# Mutations in a nanobody against an archaeal PqqD family protein

The surface covered by the binder is formed by two helices and two strands of the target, an archaeal PqqD family protein. Its centre is greasy, lined mainly by leucines, while lysine, arginine, glutamine and serine supply charge and polarity around it. The binder is a nanobody, which reaches this surface mostly through its three variable loops, CDR1 to CDR3.

Target sequence: MGVPMKFKTPVSKKLEMLIPKRLDVKWEKENGVVVVTFKKNFNRFEKFLHKILKGPENIRLRMDKQGTDIWELCDGKHSVKDICEAMNAKYREEMEPVPEKVSGFLQILLQRQLIRLERKNEKEN

Starting nanobody sequence: EVQLVESGGGLVQAGGSLRLSCVASGIGADGLAAAWYRQPPGNERDWVATILDGLTNYADSVKGRFTVSRDNAKNTLYLQMNSLEPEDTATYYCWDYIERIWGQGTLVTVSS

The predicted pose of the binder on its target:
């Protein structure tokens, strides 16, 4: 429960309103890290090469330890601020600047359509 | 219902600058998590930049030339584009990550 609240780099309170949630994508853990598999959107030339070379249609995204922890917390139950607190508690100085690193990783996941963002419910159930 | 309206597009010479605006309206439109995308003629929509509560990230192709900012009082997202190149020619769209909606787009044409 007790999450260290001291950050060297300030974390905005507004980040508690953003709740990342994994989309329905294929993923698994291999040797303690997450690997996500998703279909590459081939251009016309790549489709031609794929047909001839019979290469894989899928891209595998392998995460490191920090990325794996962030990914697992993208469960629709933790806000971006909660994720920052968890990463700070676990990694301390390695994760500084915490909000930039967490946000940067989440933005990659958003760009790749691997997660969505939901707004925190104003009324708690 | 939330709506996004882009504006500020136009014809500009290479090396020039242009500032795009994306005005969000409707209940729940705070623009806390938003992005700019662009679609060059005959191509797919490409990510340009993202902003999450003031934390920004940029595509490598625009880094150092484009700046995303937000005026919370006007509920408006901006894209300042400097040192424009013909390859920046595209329809630019804003995207809201929470409401998951696109604007209608604004066309930017950069002449050589």
């Amino acid at each position: 429960m007790g999450v260290p609240m001291k950050f060297k780099t300030p974390v905005s309170k507004k980040l508690e309103m953003l709740i990342p949630k994994r989309l329905d994508v294929k993923w698994e853990k291999e040797n303690g890290v997450v690997v996500v598999t998703f279909k590459k959107n081939f251009n016309r030339f790549e489709k031609f090469l794929h047909k001839i070379l019979k290469g894989p249609e899928n891209i595998r995204l392998r995460m490191d330890k920090q990325g794996t922890d962030i990914w697992e917390l993208c469960d629709g139950k933790h806000s971006v601020k909660d994720i920052c607190e968890a990463m700070n508690a676990k990694y301390r100085e390695e994760m500084e600047p915490v909000p930039e690193k967490v946000s940067g990783f989440l933005q990659i996941l958003l760009q790749r359509q691997l997660i969505r963002l939901e707004r925190k419910n104003e009324k708690e159930n | 219902e939330v709506q996004l309206v882009e504006s500020g597009g136009g014809l500009v010479q290479a090396g020039g600058s242009l500032r795009l605006s994306c005005v969000a309206s409707g209940i729940g439109a705070d623009g806390l998590a938003a992005a700019w995308y662009r679609q060059p003629p005959g191509n797919e929509r490409d990510w340009v930049a993202t902003i999450l509560d003031g934390l920004t990230n940029y595509a490598d192709s625009v880094k150092g030339r484009f700046t995303v900012s937000r005026d919370n009082a006007k509920n408006t997202l901006y894209l300042q584009m400097n040192s424009l190149e013909p390859e920046d020619t595209a329809t630019y769209y804003c995207w809201d990550y929470i409401e998951r909606i696109w604007g209608q787009g604004t066309l930017v044409t950069v002449s050589s």

Structures and binding effects alike were inferred by computation here; none was observed in an experiment. Residues are numbered sequentially along each chain.

In the starting model, nanobody L32 packed on target K14 and L18, and I98 on L18 and R119. Nanobody D30 and E99 formed salt bridges with target R119. L52 and T50 lay on Q107, Y97 lay on L110, and L55 sat against P99, E100 and S103. Each design below was compared with the running best, which at first was this starting nanobody.

## 1. I98Y

I98, in CDR3, packed on target L18 and R119. The mutation I98Y replaced a compact aliphatic side chain with a larger aromatic one carrying a hydroxyl. It was strongly disfavored by the calculation, and the running best stayed unchanged. Y98 packed on L117, E118 and R119 and hydrogen-bonded to R119, but contact with L18 was lost, the pose shifted, and the G28 backbone hydrogen bond to R119 disappeared. Tyrosine was probably too large for isoleucine's place.

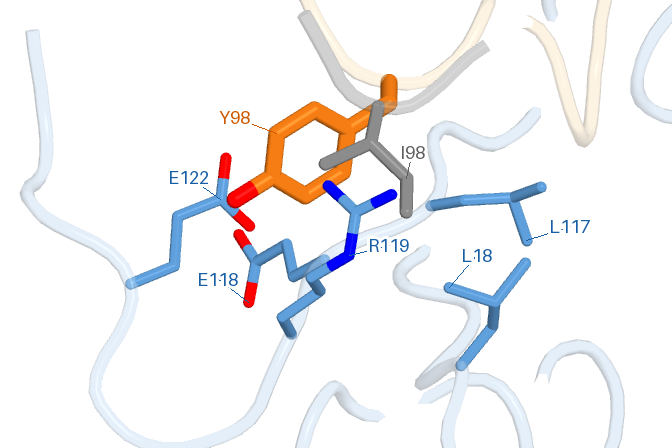
Close-up of I98Y, with the old side chain gray, the new one orange and target residues including L18, L117 and R119 blue. Only one of the repeated predictions is pictured each time, with dashes for its possible hydrogen bonds; the description keeps to bonds found in a majority of the models.

## 2. L52T and I98F

L52, in CDR2, packed on target Q107; I98 again covered L18 and R119. L52T made the first side chain smaller and more polar, and I98F made the second aromatic. Together they were predicted to weaken binding sharply, so the running best was retained. The model gave no reliable placement for either new residue, so neither the cause nor each mutation's share could be read from contacts.

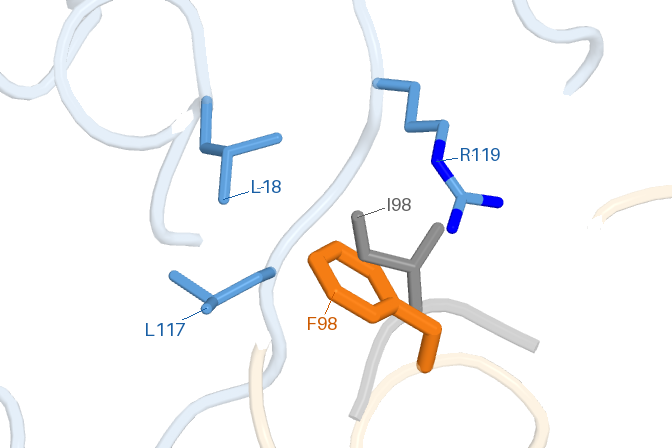
Close-up of I98F beside target residues L18, L117 and R119.

## 3. G28T, Y97F and I98E

Three mutations were combined. G28 in CDR1 gave a backbone hydrogen bond to target R119, Y97 in CDR3 packed on L110, and I98 packed on L18 and R119. Predicted affinity fell steeply, and the design was not carried forward. F97 kept L110, and E98 gained a salt bridge with R119 while still touching L18, but T28 held no steady contact and the pose shifted. A charge placed against greasy L18 may have been costly, though the trio leaves this unproven.

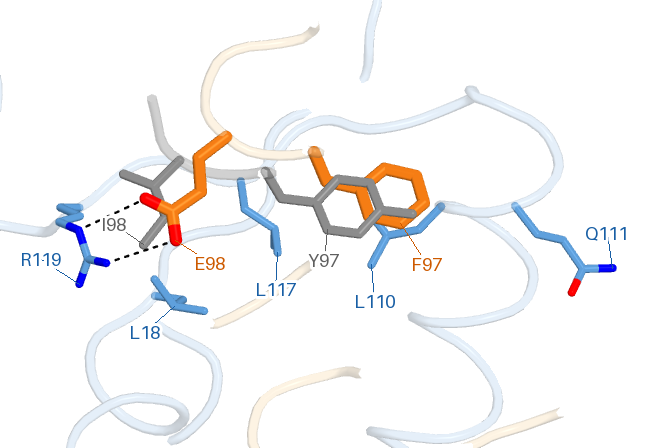
Close-up of I98E and Y97F, with target residues including L18, L110 and R119.

## 4. G28L and A33L

G28 supplied its backbone hydrogen bond to target R119, and A33, also in CDR1, only grazed L18 and L117. Both became leucine. This pair was predicted to diminish binding greatly, leaving the running best in place. L33 did pack on L117, but L28 found no lasting contact, D30 lost its salt bridge with R119, and L32 came away from L18. The added bulk in CDR1 probably displaced better contacts.

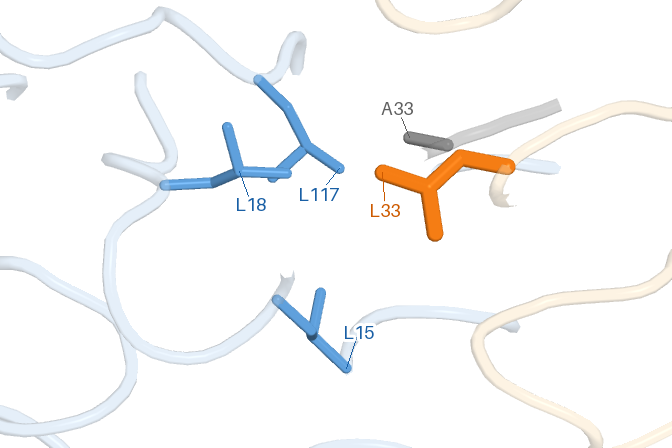
Close-up of A33L beside target residues L15, L18 and L117.

## 5. L32R, N57G and I98W

L32 in CDR1 packed on target K14 and L18, N57 in CDR2 lightly touched G104 and Q107, and I98 covered L18 and R119. The mutations brought a positive charge, removed a side chain and added a large aromatic ring. The calculation disfavored the combination by a wide margin, and it was set aside. No trustworthy pose emerged. Arginine near the positive K14 may have contributed, but the three effects cannot be separated.

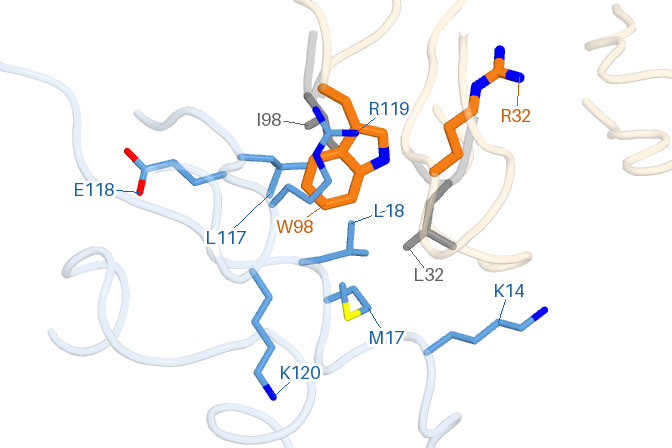
Close-up of I98W and L32R, with target residues including K14, L18 and R119.

## 6. L32W

This design changed only L32, which packed on target K14 and L18, to the much larger tryptophan. It was predicted to weaken binding, and the running best did not change. W32 had no steady contact with the target. The pose shifted, and although I98 gained L117, the G28 backbone hydrogen bond to R119 was lost. The indole was probably too bulky for the space leucine had filled.

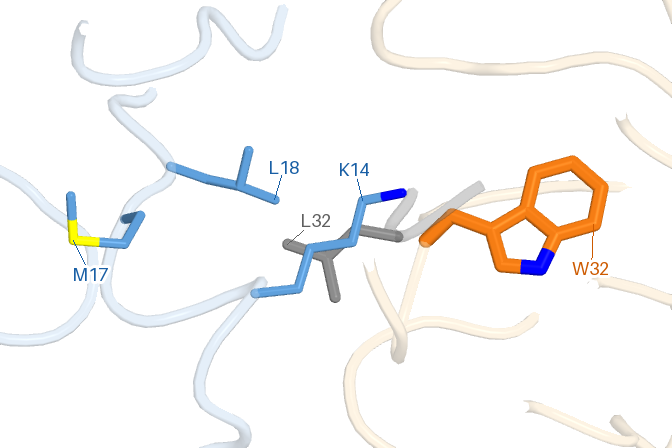
Close-up of L32W beside target residues K14, M17 and L18.

## 7. L32I, L52F and R100L

L32 packed on target K14 and L18, and L52 on Q107; R100, in CDR3, lay near R116, which has the same charge. The mutations reshaped the first side chain, enlarged the second and removed the third's charge. Predicted affinity fell, and the running best remained. Yet I32 kept both contacts, F52 spread over L15, S103, Q107 and L110, and L100 packed on R116. The contacts do not explain the loss.

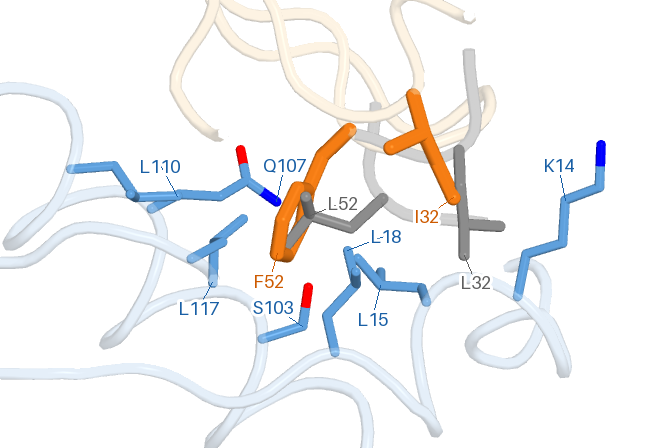
Close-up of L52F and L32I, with target residues including K14, L18, Q107 and L110.

## 8. L52M and Y97Q

L52 packed on target Q107 and Y97 on L110. L52M kept a hydrophobic but more flexible side chain, whereas Y97Q exchanged an aromatic ring for an amide. The pair was predicted to strengthen binding and became the running best. M52 packed on L18, while Q97 only brushed Q107, L110 and L117. Methionine's fit to a greasy surface is a plausible source of the gain, but the two mutations were not separated.

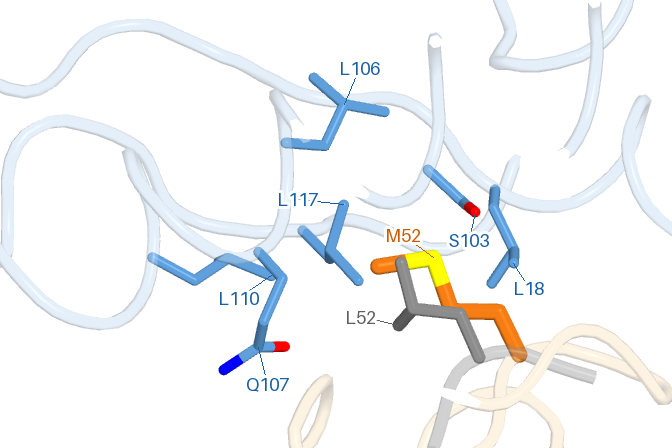
Close-up of L52M, with target residues including L18, L106 and L117.

## 9. G28A, L55F and N57F

In the new running best, G28 still hydrogen-bonded to target R119 through its backbone, L55 in CDR2 packed on L15, P99 and S103, and N57 packed on Q107. G28A, L55F and N57F left predicted affinity about level, so the running best was kept. F55 covered P99, E100 and S103, and F57 covered S103, G104 and Q107, but D30 lost its salt bridge with R119. New aromatic packing may have offset that loss.

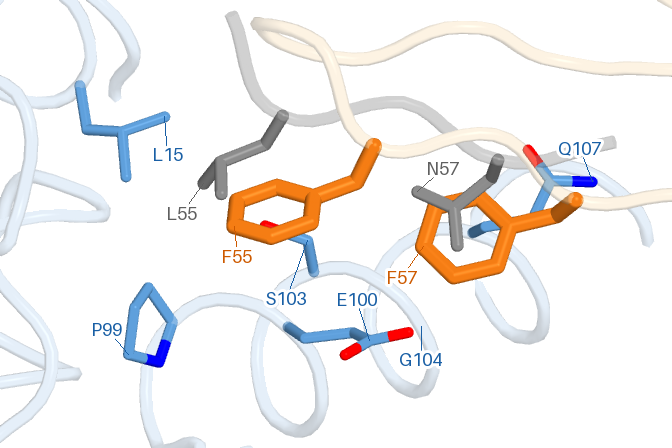
Close-up of L55F and N57F, with target residues including P99, S103 and Q107.

## 10. L32V

L32, here packed on target K14, M17 and L18, was shortened to valine. The mutation was heavily disfavored by the calculation, and the running best stood. V32 reached K14 and L15 but no longer M17 or L18. The pose shifted, and W47 and T50 lost contacts with Q107. The shorter side chain probably filled the greasy site less well.

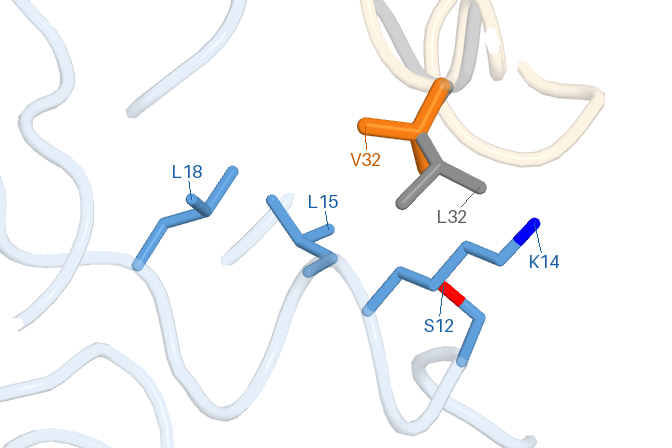
Close-up of L32V, with the old binder laid onto the new pose, beside target residues S12, K14, L15 and L18.

## 11. G28N, D53G and R100K

G28 made its backbone hydrogen bond to target R119. D53, in CDR2, hydrogen-bonded to S12 and packed on K14, and R100 lightly touched R116. G28N added a polar side chain, D53G removed a charged one, and R100K kept the positive charge. The trio was predicted to boost binding and became the running best. N28 kept the backbone bond and also packed on R119, N72 gained a hydrogen bond to K14, and G53 and K100 made only light contact. The extra packing by N28 may have helped, but credit cannot be divided.

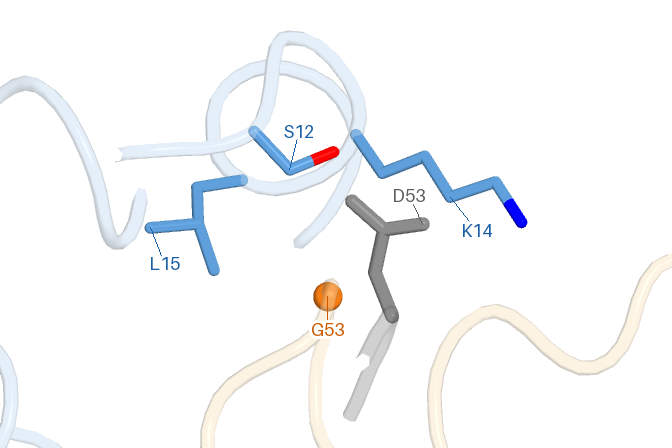
Close-up of D53G beside target residues S12, K14 and L15.

## 12. A29S and M52L

A29, in CDR1, had no steady target contact, while M52 now packed on target L106. A29S added a hydroxyl, and M52L exchanged one hydrophobic side chain for another. Predicted affinity was essentially unchanged, and the running best was retained. S29 still lacked steady contact, and L52 lightly touched several residues, among them L18 and L106. The similar size and greasiness of leucine and methionine probably account for the small effect.

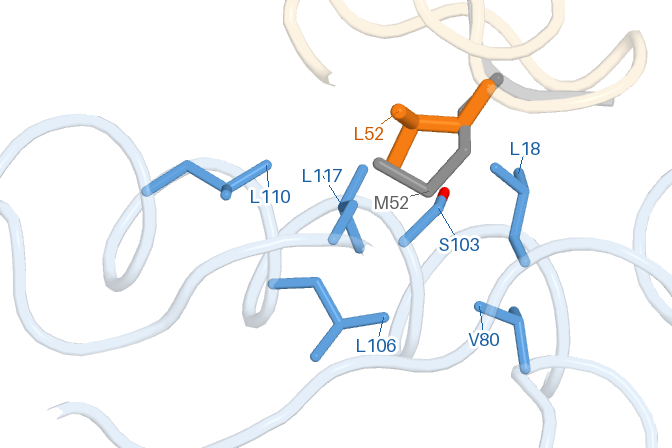
Close-up of M52L, with target residues including L18, L106 and L117.

## 13. N57D

N57 hydrogen-bonded to target S103. N57D altered little in size but introduced a negative charge. Binding was predicted to weaken severely, and the mutation was not kept. The model offered no dependable pose, so the new contacts are unknown. Since the two side chains are nearly the same size, the added charge is the likeliest cause.

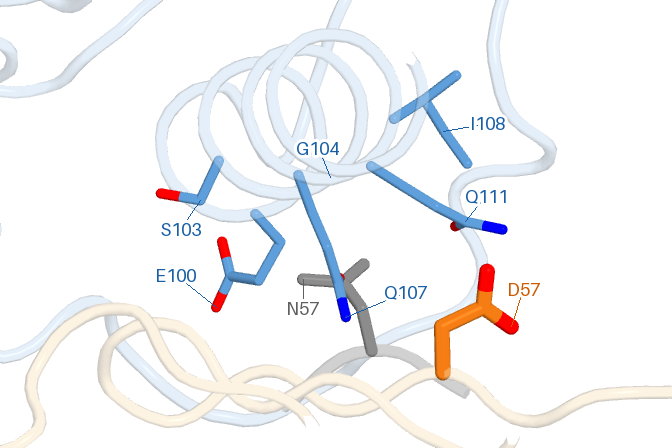
Close-up of N57D, with target residues including E100, S103 and Q107.

## 14. L55Y

L55 packed on target L15, P99 and S103, and L55Y put an aromatic ring with a hydroxyl there. The calculation showed no clear preference, so the running best stayed. The Y55 side chain hydrogen-bonded to the S12 backbone and packed on S12, L15, P99 and E100. N72, however, lost its hydrogen bond to K14. These gains and losses may have cancelled.

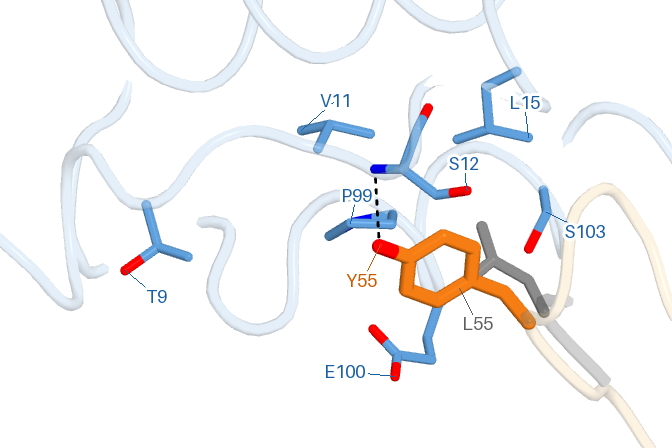
Close-up of L55Y, with target residues including S12, L15 and P99.

## 15. D30P, G53S and I98N

D30, in CDR1, held a salt bridge with target R119, G53 lightly touched S12, K14, L15 and L18, and I98 packed on L18. D30P removed a charge, G53S added a small polar group, and I98N made a greasy side chain polar. Together they were predicted to diminish binding severely, and the running best was unchanged. No reliable pose was obtained. Losing the charge of D30 and the greasiness of I98 could both have hurt, but their shares are unknown.

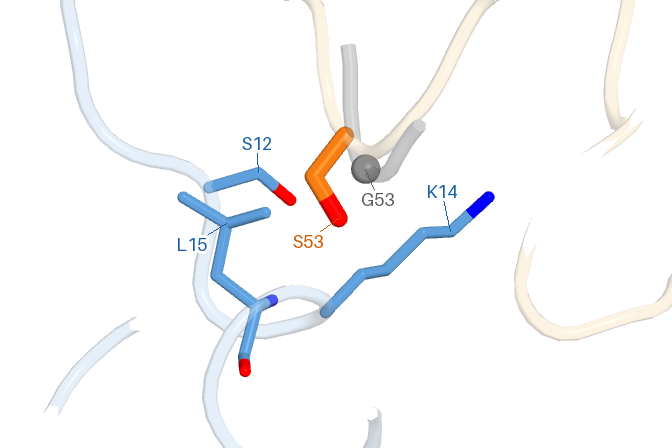
Close-up of G53S, with the variant laid onto the earlier design's pose, beside target residues S12, K14 and L15.

## 16. M52F and N57D

M52 packed on target L106 and N57 hydrogen-bonded to S103. M52F introduced an aromatic ring, and N57D a negative charge. Predicted affinity dropped sharply, and the design was rejected. Again the pose was unreliable. The result agrees with that of N57D alone, so the charge may suffice to explain it; the effect of F52 remains unresolved.

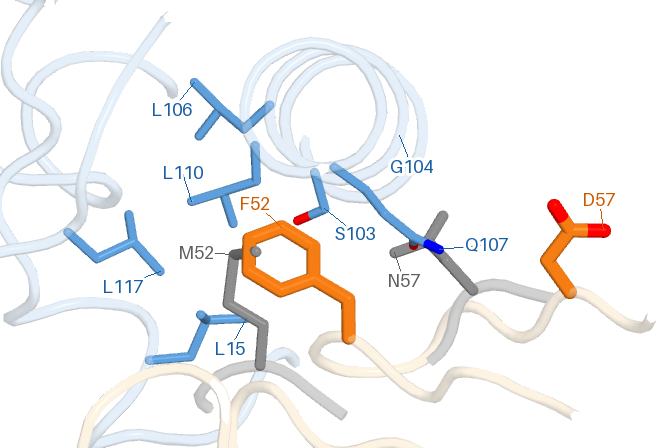
Close-up of M52F and N57D, with target residues including S103, L106 and Q107.

## 17. Q97Y

Q97 packed on target L110 and L117. Q97Y restored the tyrosine of the starting nanobody, now within the altered binder. The mutation was favored by the calculation, giving a new running best. Y97 packed on the same two leucines and hydrogen-bonded to Q107 and Q111. Nearby, A33 gained packing on L18. A ring for the leucines and a hydroxyl for the glutamines probably suited this mixed surface better than an amide.

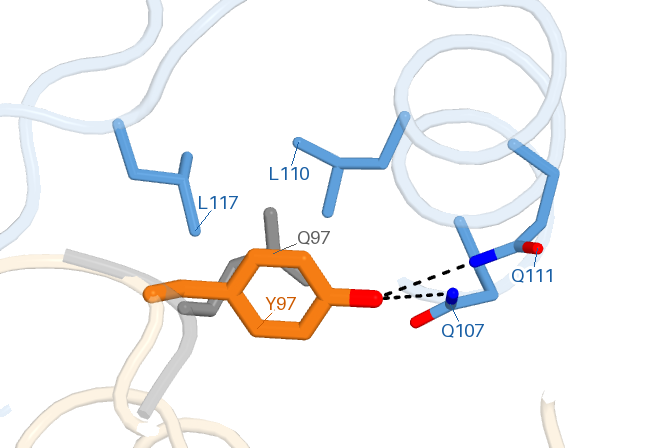
Close-up of Q97Y beside target residues Q107, L110, Q111 and L117.

## 18. L32N

L32 now packed on target K14, M17, L18 and R119. L32N replaced it with a shorter, polar side chain. It was predicted to weaken binding by a large margin, and the running best was kept. N32 hydrogen-bonded to R119, but its packing was gone, as was that of N28 on R119. One polar contact probably did not repay the lost greasy ones.

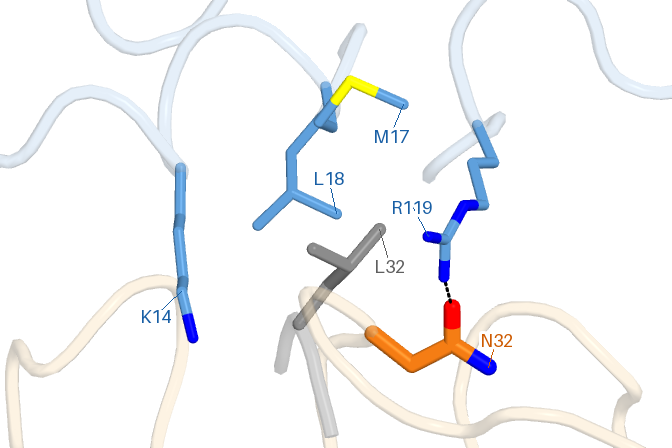
Close-up of L32N beside target residues K14, M17, L18 and R119.

## The best design

The overall best was the design reached with Q97Y. It differed from the start by G28N, L52M, D53G and R100K, with Y97 back in place, and its binding was predicted to be far stronger than that of the starting nanobody.

Final nanobody sequence: EVQLVESGGGLVQAGGSLRLSCVASGINADGLAAAWYRQPPGNERDWVATIMGGLTNYADSVKGRFTVSRDNAKNTLYLQMNSLEPEDTATYYCWDYIEKIWGQGTLVTVSS

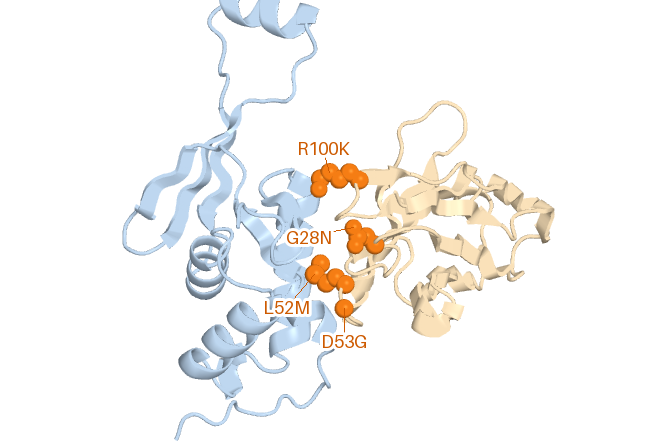
The whole final complex, with the target pale blue, the binder pale orange and the side chains that differ from the start shown as orange spheres.

## What this target wants from a binder

The predictions favor a greasy core with polar contacts around it. Position 32 called for leucine: tryptophan, valine and asparagine each lost ground alone. Isoleucine was the best choice tried at 98, where tyrosine failed alone and phenylalanine, tryptophan, glutamate and asparagine failed only in combinations. At 97, tyrosine outperformed glutamine by serving both leucines and glutamines.

Position 52 suited methionine, with leucine about equal when paired with A29S. Position 55 was tolerant, accepting leucine or tyrosine, and phenylalanine in a neutral trio. At 57, asparagine was favored and aspartate was best avoided.

Around the edge, the negative charges of D30 and E99 matched target R119, although neither was tested alone. N28 and G53 belonged to a favorable trio, so their separate value is uncertain. Overall, the predictions advise against shrinking, enlarging or polarizing L32, adding negative charge at 57, or giving up I98 for a bulky or polar side chain.